Biochemist: What is the target, and where does the binder sit?

Structural biologist: It is POP5 from Apiospora, a protein subunit of ribonucleases P and MRP. The site is a largely helical patch, rich in aromatic side chains, with a few polar and charged ones.

Biochemist: The target sequence is: MVRIKERYLLVNILYPSEIGLKPGVPDVVVINQPTTDKLKPQALLNGIRAEVAHTFGDFGSGALEGGGLQVKYLSTATSTFILRITRAQYRMLWTALTFMDHVPVRDGKPCTFRVVHVSGTIRKVEEAAIRHARDLMFAVKDQAGEKEKATLEAMFGQAKRTRQAAAMPAPLNVDDDSGDEDMVDISDD

The starting binder, a nanobody, is: QVQLVESGGGLVQPRGSLRLSCAASGFTFSDYLMSWYRQAPGKEREMVSTIADIANFTNYSDSVKGRFTISRDNAKNTVYLHMNSLKPEDTAVYYCNARYKSLNPWGQGTQVTVSS

In silico complex, binder last:
Amino acid sequence: MVRIKERYLLVNILYPSEIGLKPGVPDVVVINQPTTDKLKPQALLNGIRAEVAHTFGDFGSGALEGGGLQVKYLSTATSTFILRITRAQYRMLWTALTFMDHVPVRDGKPCTFRVVHVSGTIRKVEEAAIRHARDLMFAVKDQAGEKEKATLEAMFGQAKRTRQAAAMPAPLNVDDDSGDEDMVDISDD
Amino acid sequence: QVQLVESGGGLVQPRGSLRLSCAASGFTFSDYLMSWYRQAPGKEREMVSTIADIANFTNYSDSVKGRFTISRDNAKNTVYLHMNSLKPEDTAVYYCNARYKSLNPWGQGTQVTVSS
Repeated sequence: MVRIKERYLLVNILYPSEIGLKPGVPDVVVINQPTTDKLKPQALLNGIRAEVAHTFGDFGSGALEGGGLQVKYLSTATSTFILRITRAQYRMLWTALTFMDHVPVRDGKPCTFRVVHVSGTIRKVEEAAIRHARDLMFAVKDQAGEKEKATLEAMFGQAKRTRQAAAMPAPLNVDDDSGDEDMVDISDD
Repeated sequence: QVQLVESGGGLVQPRGSLRLSCAASGFTFSDYLMSWYRQAPGKEREMVSTIADIANFTNYSDSVKGRFTISRDNAKNTVYLHMNSLKPEDTAVYYCNARYKSLNPWGQGTQVTVSS
């Protein structure tokens, strides 16, 4: 029996073009702000399919359908989602995500989609999301002064109870899932 | 001001080889997805091969897999298509394409003719 190997991609929706538009708010908070509630799983899938068709034509569209693309998780409050696709097609999916430049809804804001982690299991992606959230908290504290740190601790007090859902920027690491994986290095651009 | 200039096309016999080059200027080359397309007379333009540094992605149409190899040299802002084991059905104008977000420039094309 042939088992199709799958990949899970942890993706953040980031807003780098909004830096400086909210005085007094640290840049890391602005970049990681919530996305629109109009972004539903189907809209995300339609946007990804449109990008693949635009960039790779009918060939890419067929490969994407054969790859079984699914949205496994989407949180607009944390601007985070998880996609599932076959191992054969995840690099094409990643490329398409990187080229998308707007939230795929009517009048969607300019944004960047960043693949934060790729793993063969959803458990490893969840672990990466937790690690990513921790690294974001350190980055926020490093950018904040002592008074701002106290303010951020008050703001994130609720987040301590919901930290398992939070997403944070961090260098991407590709897990060795069962010792049979491609090494994937995601550098910041 | 983005420009793409293809070269290396020509007449070649079946089972021969050619290397196409596409020199790019006016942009940060490493950010772009680079592609080769081709168009035979009376047919629609079709994708031949694509390369991006993002995710170390390469792709080939089924008709050229195993015979053609795409590569890029970011220091020279150039993408290559190494074509081996050429067949008469590979006869076409080959176009270079670059893509980054909404930008999608094309080159003027270079003719490849494989005569039997």

Numbering runs sequentially along each chain, without an antibody scheme. What kind of evidence do we have?

Structural biologist: Every structure and binding effect here is a computed prediction, not an experimental result. Each step is compared with the template, the best design so far. The starting nanobody has no reliably predicted pose.

Biochemist: The first step changes the binder with N56Y in CDR2 and R99I in CDR3. What happens?

Structural biologist: The calculation disfavors the pair. Neither design settles into a dependable pose, so contacts cannot explain it, and the starting sequence remains the template.

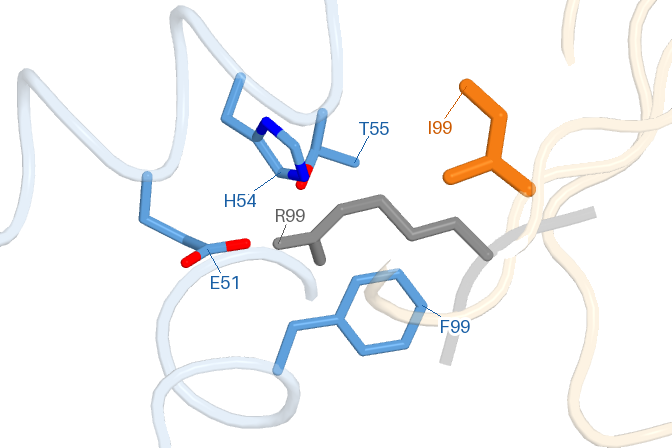
R99I near target Glu51, His54, Thr55 and Phe99, with the old side chain gray, the new one orange and target residues blue. These views use one predicted model apiece and draw its polar contacts as dashes; a bond that most other predictions lack is treated as absent in the text.

Biochemist: What about N59D, in CDR2?

Structural biologist: The modelled interface improves, and this becomes the template. A credible pose appears, with binder Asp59 against the target's Phe59. The change adds a negative charge at almost the same size, though touching an aromatic ring does not explain why that helps.

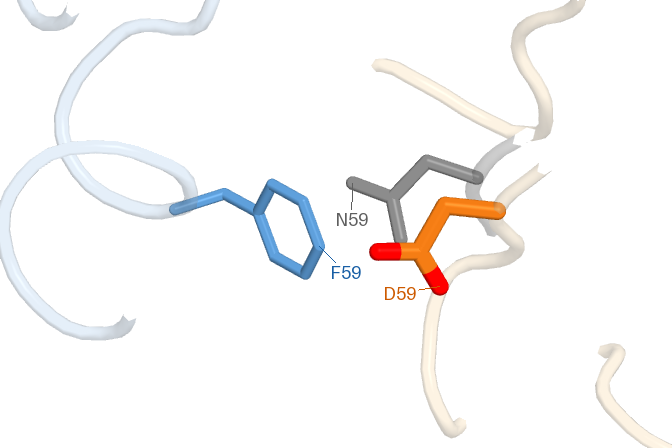
N59D beside target Phe59.

Biochemist: And F57L in CDR2 with S102R in CDR3?

Structural biologist: The modelled interface improves greatly, and both are carried forward. Binder Phe57 lay against target Phe56, Arg91 and Met92; leucine keeps those and adds Thr95, perhaps because a smaller, flexible side chain fits better than a flat ring. Binder Ser102 had no stable partner, whereas arginine forms a salt bridge with target Asp101. Binder Ile54 loses contact with target Trp94. Either change could account for the gain.

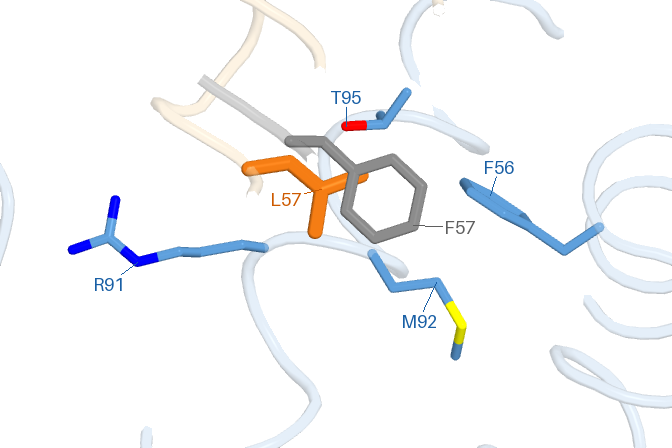
F57L among target Phe56, Arg91, Met92 and Thr95.

Biochemist: How does L33Y in CDR1 fare together with L57I?

Structural biologist: It is strongly disfavored by the calculation, and we keep the template. Binder Leu33 rested on target Phe56 and Phe99, and Leu57 also touched Phe56; now no pose is convincing. Tyrosine's bulk or isoleucine's branch near the backbone may disturb this hydrophobic cluster, but I cannot separate them.

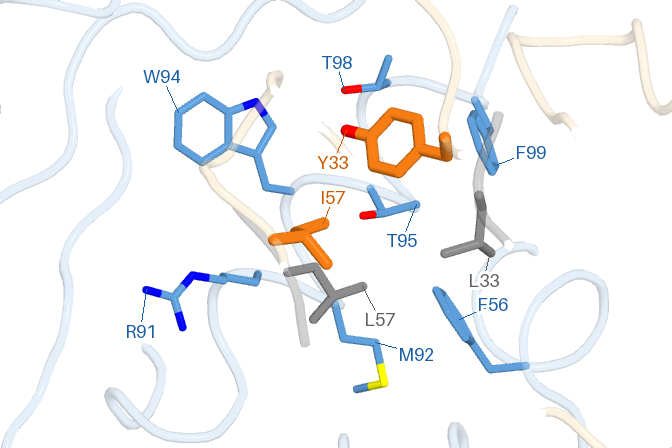
L33Y and L57I with target Phe56, Arg91, Met92, Trp94, Thr95, Thr98 and Phe99.

Biochemist: What comes of D31L in CDR1 and L103R in CDR3?

Structural biologist: The calculation favors them, so both join the template. Binder residue 31 only grazes target Phe99, as aspartate or leucine, and residue 103 has no lasting contact either way. The binder becomes more positive, but the contacts leave the gain unexplained.

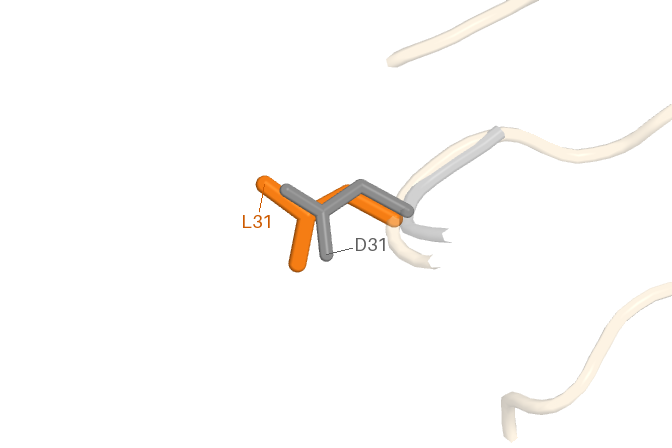
D31L, with no target residue near enough to draw.

Biochemist: Next are R99K and N104S, both in CDR3.

Structural biologist: The modelled interface is about as good as before, and the template stays. Binder Arg99 hydrogen-bonds to target His54, including its backbone, and lies against His54, Thr55 and Phe99. Lysine touches only Thr55, hydrogen-bonding to its backbone. Binder residue 104 has no consistent partner in either form.

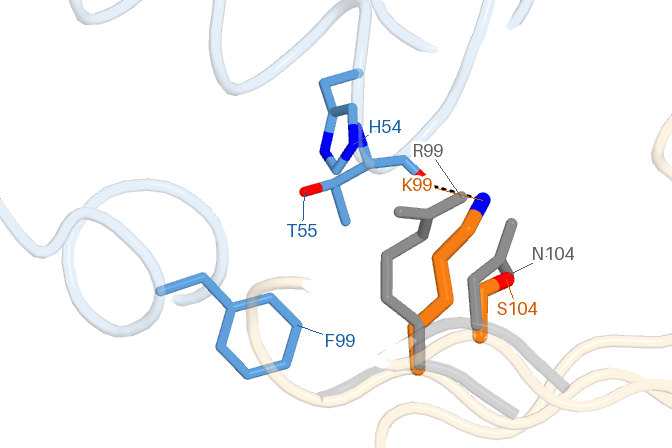
R99K and N104S, with target His54, Thr55 and Phe99.

Biochemist: And R99K alone?

Structural biologist: Again the calculation has no real preference, so arginine remains. Lysine makes the same switch to target Thr55. I infer that either long, positive hydrogen-bond donor can serve here, and that arginine's extra contacts are dispensable.

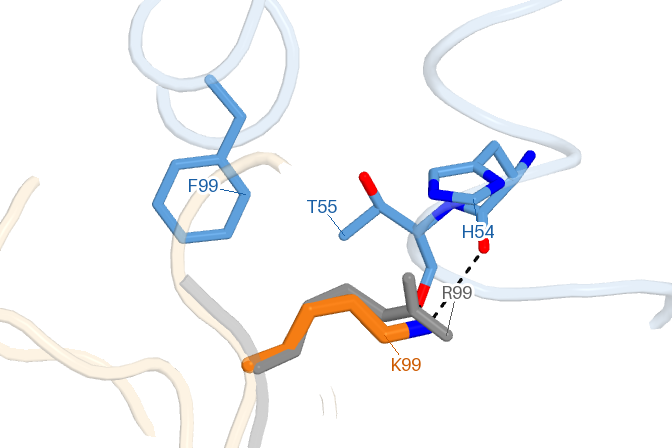
R99K near target His54, Thr55 and Phe99.

Biochemist: What does I54F do in CDR2?

Structural biologist: The modelled interface deteriorates, and isoleucine stays. Both side chains meet target Thr95, Thr98 and Phe99, but binder residue 54 loses its backbone hydrogen bond to Thr95. Binder Ala55 also lets go of target Arg91, whose hydrogen bond passes to the backbone of binder Asn56. The larger ring probably displaces the loop.

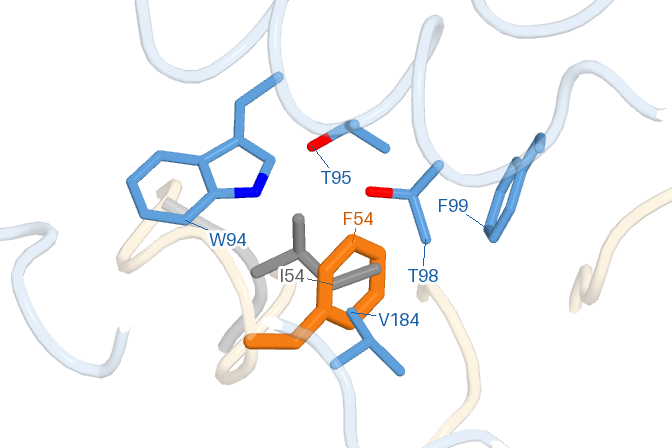
I54F with target Trp94, Thr95, Thr98, Phe99 and Val184.

Biochemist: How about L57H with Y100I, in CDR3?

Structural biologist: The calculation disfavors this heavily, and neither is kept. Binder Leu57 had its four target neighbours and Tyr100 leaned on target Phe99; the variant has no trustworthy pose. A polar ring in a largely hydrophobic spot could be responsible, as could losing the aromatic pairing.

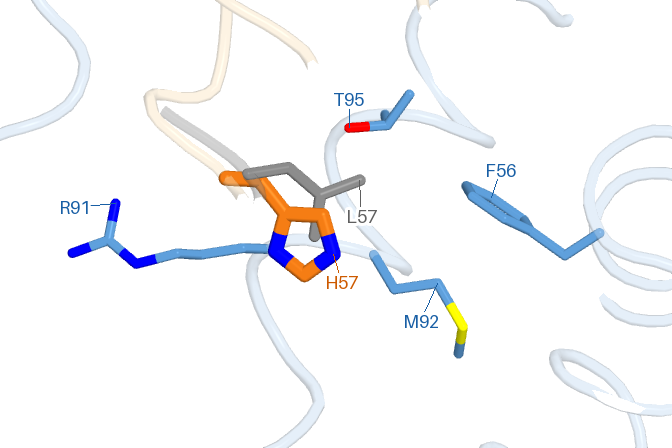
L57H overlaid on the template's pose, with target Phe56, Arg91, Met92 and Thr95.

Biochemist: What follows from T58I in CDR2 plus N104S?

Structural biologist: The modelled interface holds roughly level, so the template stands. Neither binder position steadily engages the target, before or after. Elsewhere, binder Arg99 stops packing against target His54, and binder Ile54 loses its backbone hydrogen bond to target Thr95. Losing that bond alone therefore seems insufficient to explain the I54F result.

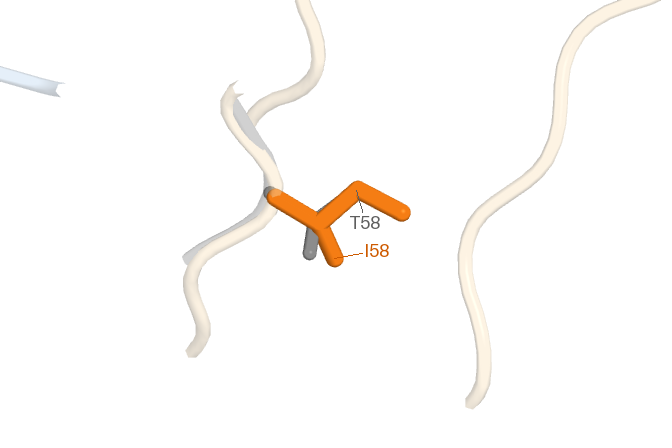
T58I, with no target residue within drawing range.

Biochemist: And A55F with D59I, both in CDR2?

Structural biologist: The modelled interface deteriorates sharply, and both are dropped. Binder Ala55 nestled against target Arg91 and Trp94, its backbone hydrogen-bonded to Arg91, while Asp59 met target Phe59. No reliable pose survives. Phenylalanine may be too large for alanine's place, though removing the aspartate may matter too.

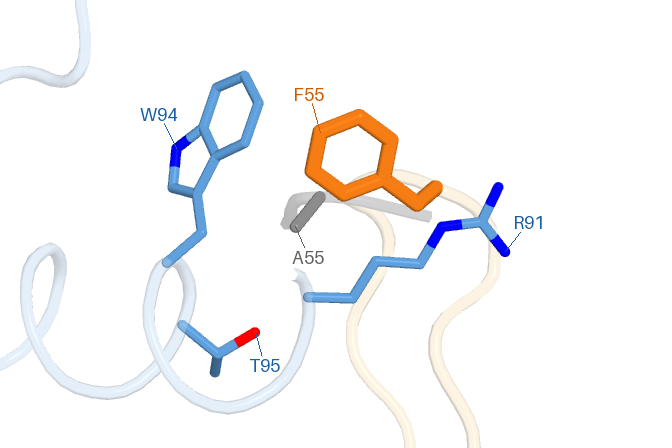
A55F beside target Arg91, Trp94 and Thr95.

Biochemist: What happens with L57F and D59N, which restore two starting residues?

Structural biologist: They are strongly disfavored by the calculation, leaving the template in place. Binder Phe57 keeps target Phe56, Arg91 and Met92 but misses Thr95, and binder Asn59 still touches target Phe59. The binder's framework Met47 loses target Phe56 and Phe59, and its Ile54 trades target Phe99 for Trp94. That suggests a shifted fit. Since Arg102 is still present, its gain evidently cannot replace the leucine and aspartate together.

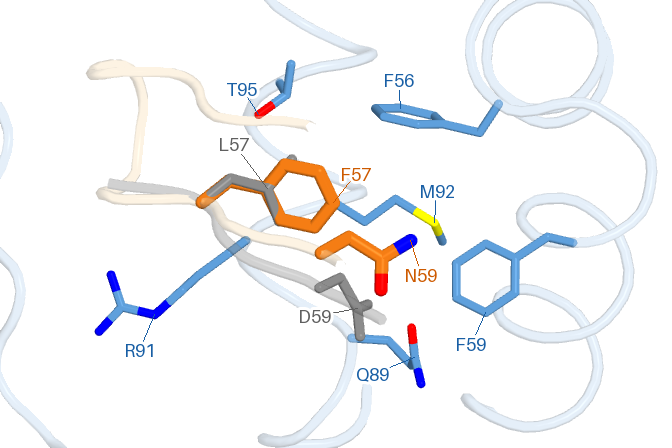
L57F and D59N with target Phe56, Phe59, Gln89, Arg91, Met92 and Thr95.

Biochemist: What about S30K, in CDR1?

Structural biologist: It makes little difference to the calculation and is not adopted. Neither serine nor lysine finds a steady partner, although binder Ser61 now touches target Phe59. Added positive charge does not appear to help here.

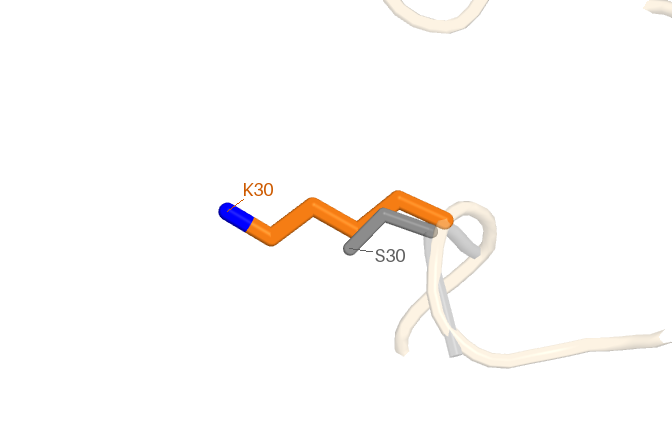
S30K, with no target residue close enough to show.

Biochemist: And T58I by itself?

Structural biologist: The modelled interface is essentially unchanged, and threonine stays. Neither side chain holds a contact with the target, so the extra hydrophobic surface presumably has nothing to cover.

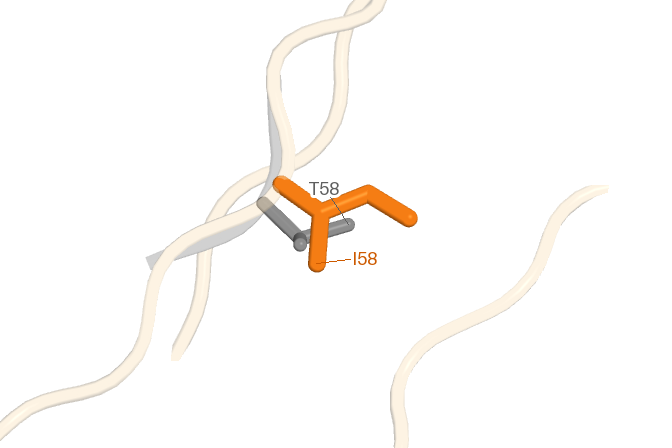
T58I, with no target residue near enough to appear.

Biochemist: How do I54S and L57W fare?

Structural biologist: The modelled interface deteriorates severely, with no dependable pose, and the template is retained. Binder Ile54 covered target Thr95, Thr98 and Phe99, and Leu57 adjoined it at Thr95. Serine may offer too little hydrophobic surface and tryptophan too much bulk; their separate effects are unknown.

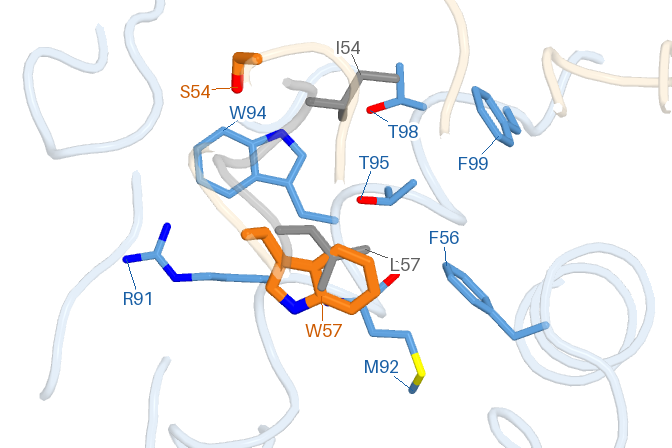
L57W and I54S overlaid on the template's pose, with target Phe56, Arg91, Met92, Trp94, Thr95, Thr98 and Phe99.

Biochemist: Which design is best overall?

Structural biologist: The one carrying D31L, F57L, N59D, S102R and L103R. The calculation favors it greatly over the start and predicts its interface confidently.

Its sequence is: QVQLVESGGGLVQPRGSLRLSCAASGFTFSLYLMSWYRQAPGKEREMVSTIADIANLTDYSDSVKGRFTISRDNAKNTVYLHMNSLKPEDTAVYYCNARYKRRNPWGQGTQVTVSS

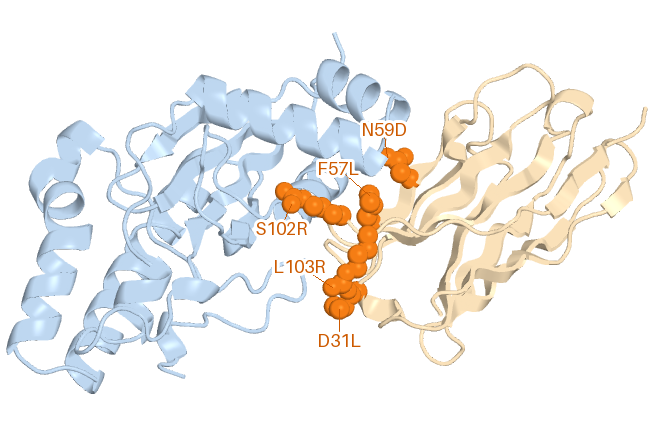
The final complex, target pale blue and binder pale orange, with side chains that differ from the start as orange spheres.

Biochemist: So what does this target want from a binder?

Structural biologist: The predictions favor compact hydrophobic side chains on its helices. Binder Leu33, Met47, Thr50 and Leu57 surround target Phe56, while binder Leu33, Ile54, Tyr100 and Lys101 meet target Phe99. CDR2 carries much of the interface, with isoleucine at 54, a small alanine at 55, leucine at 57 and aspartate at 59, the last supported by a single change.

In CDR3, the favored design has arginine at 102 to pair with target Asp101, and either arginine or lysine works at 99, near target Thr55. Leu31 and Arg103 help as a pair for unclear reasons, while binder positions 30, 58 and 104 tolerate the changes tried.

The predictions argue against phenylalanine at binder position 54. Larger rings at 33 and 55, serine at 54, isoleucine at 59 or 100, and replacements for Leu57 also look risky, although that evidence comes only from paired changes.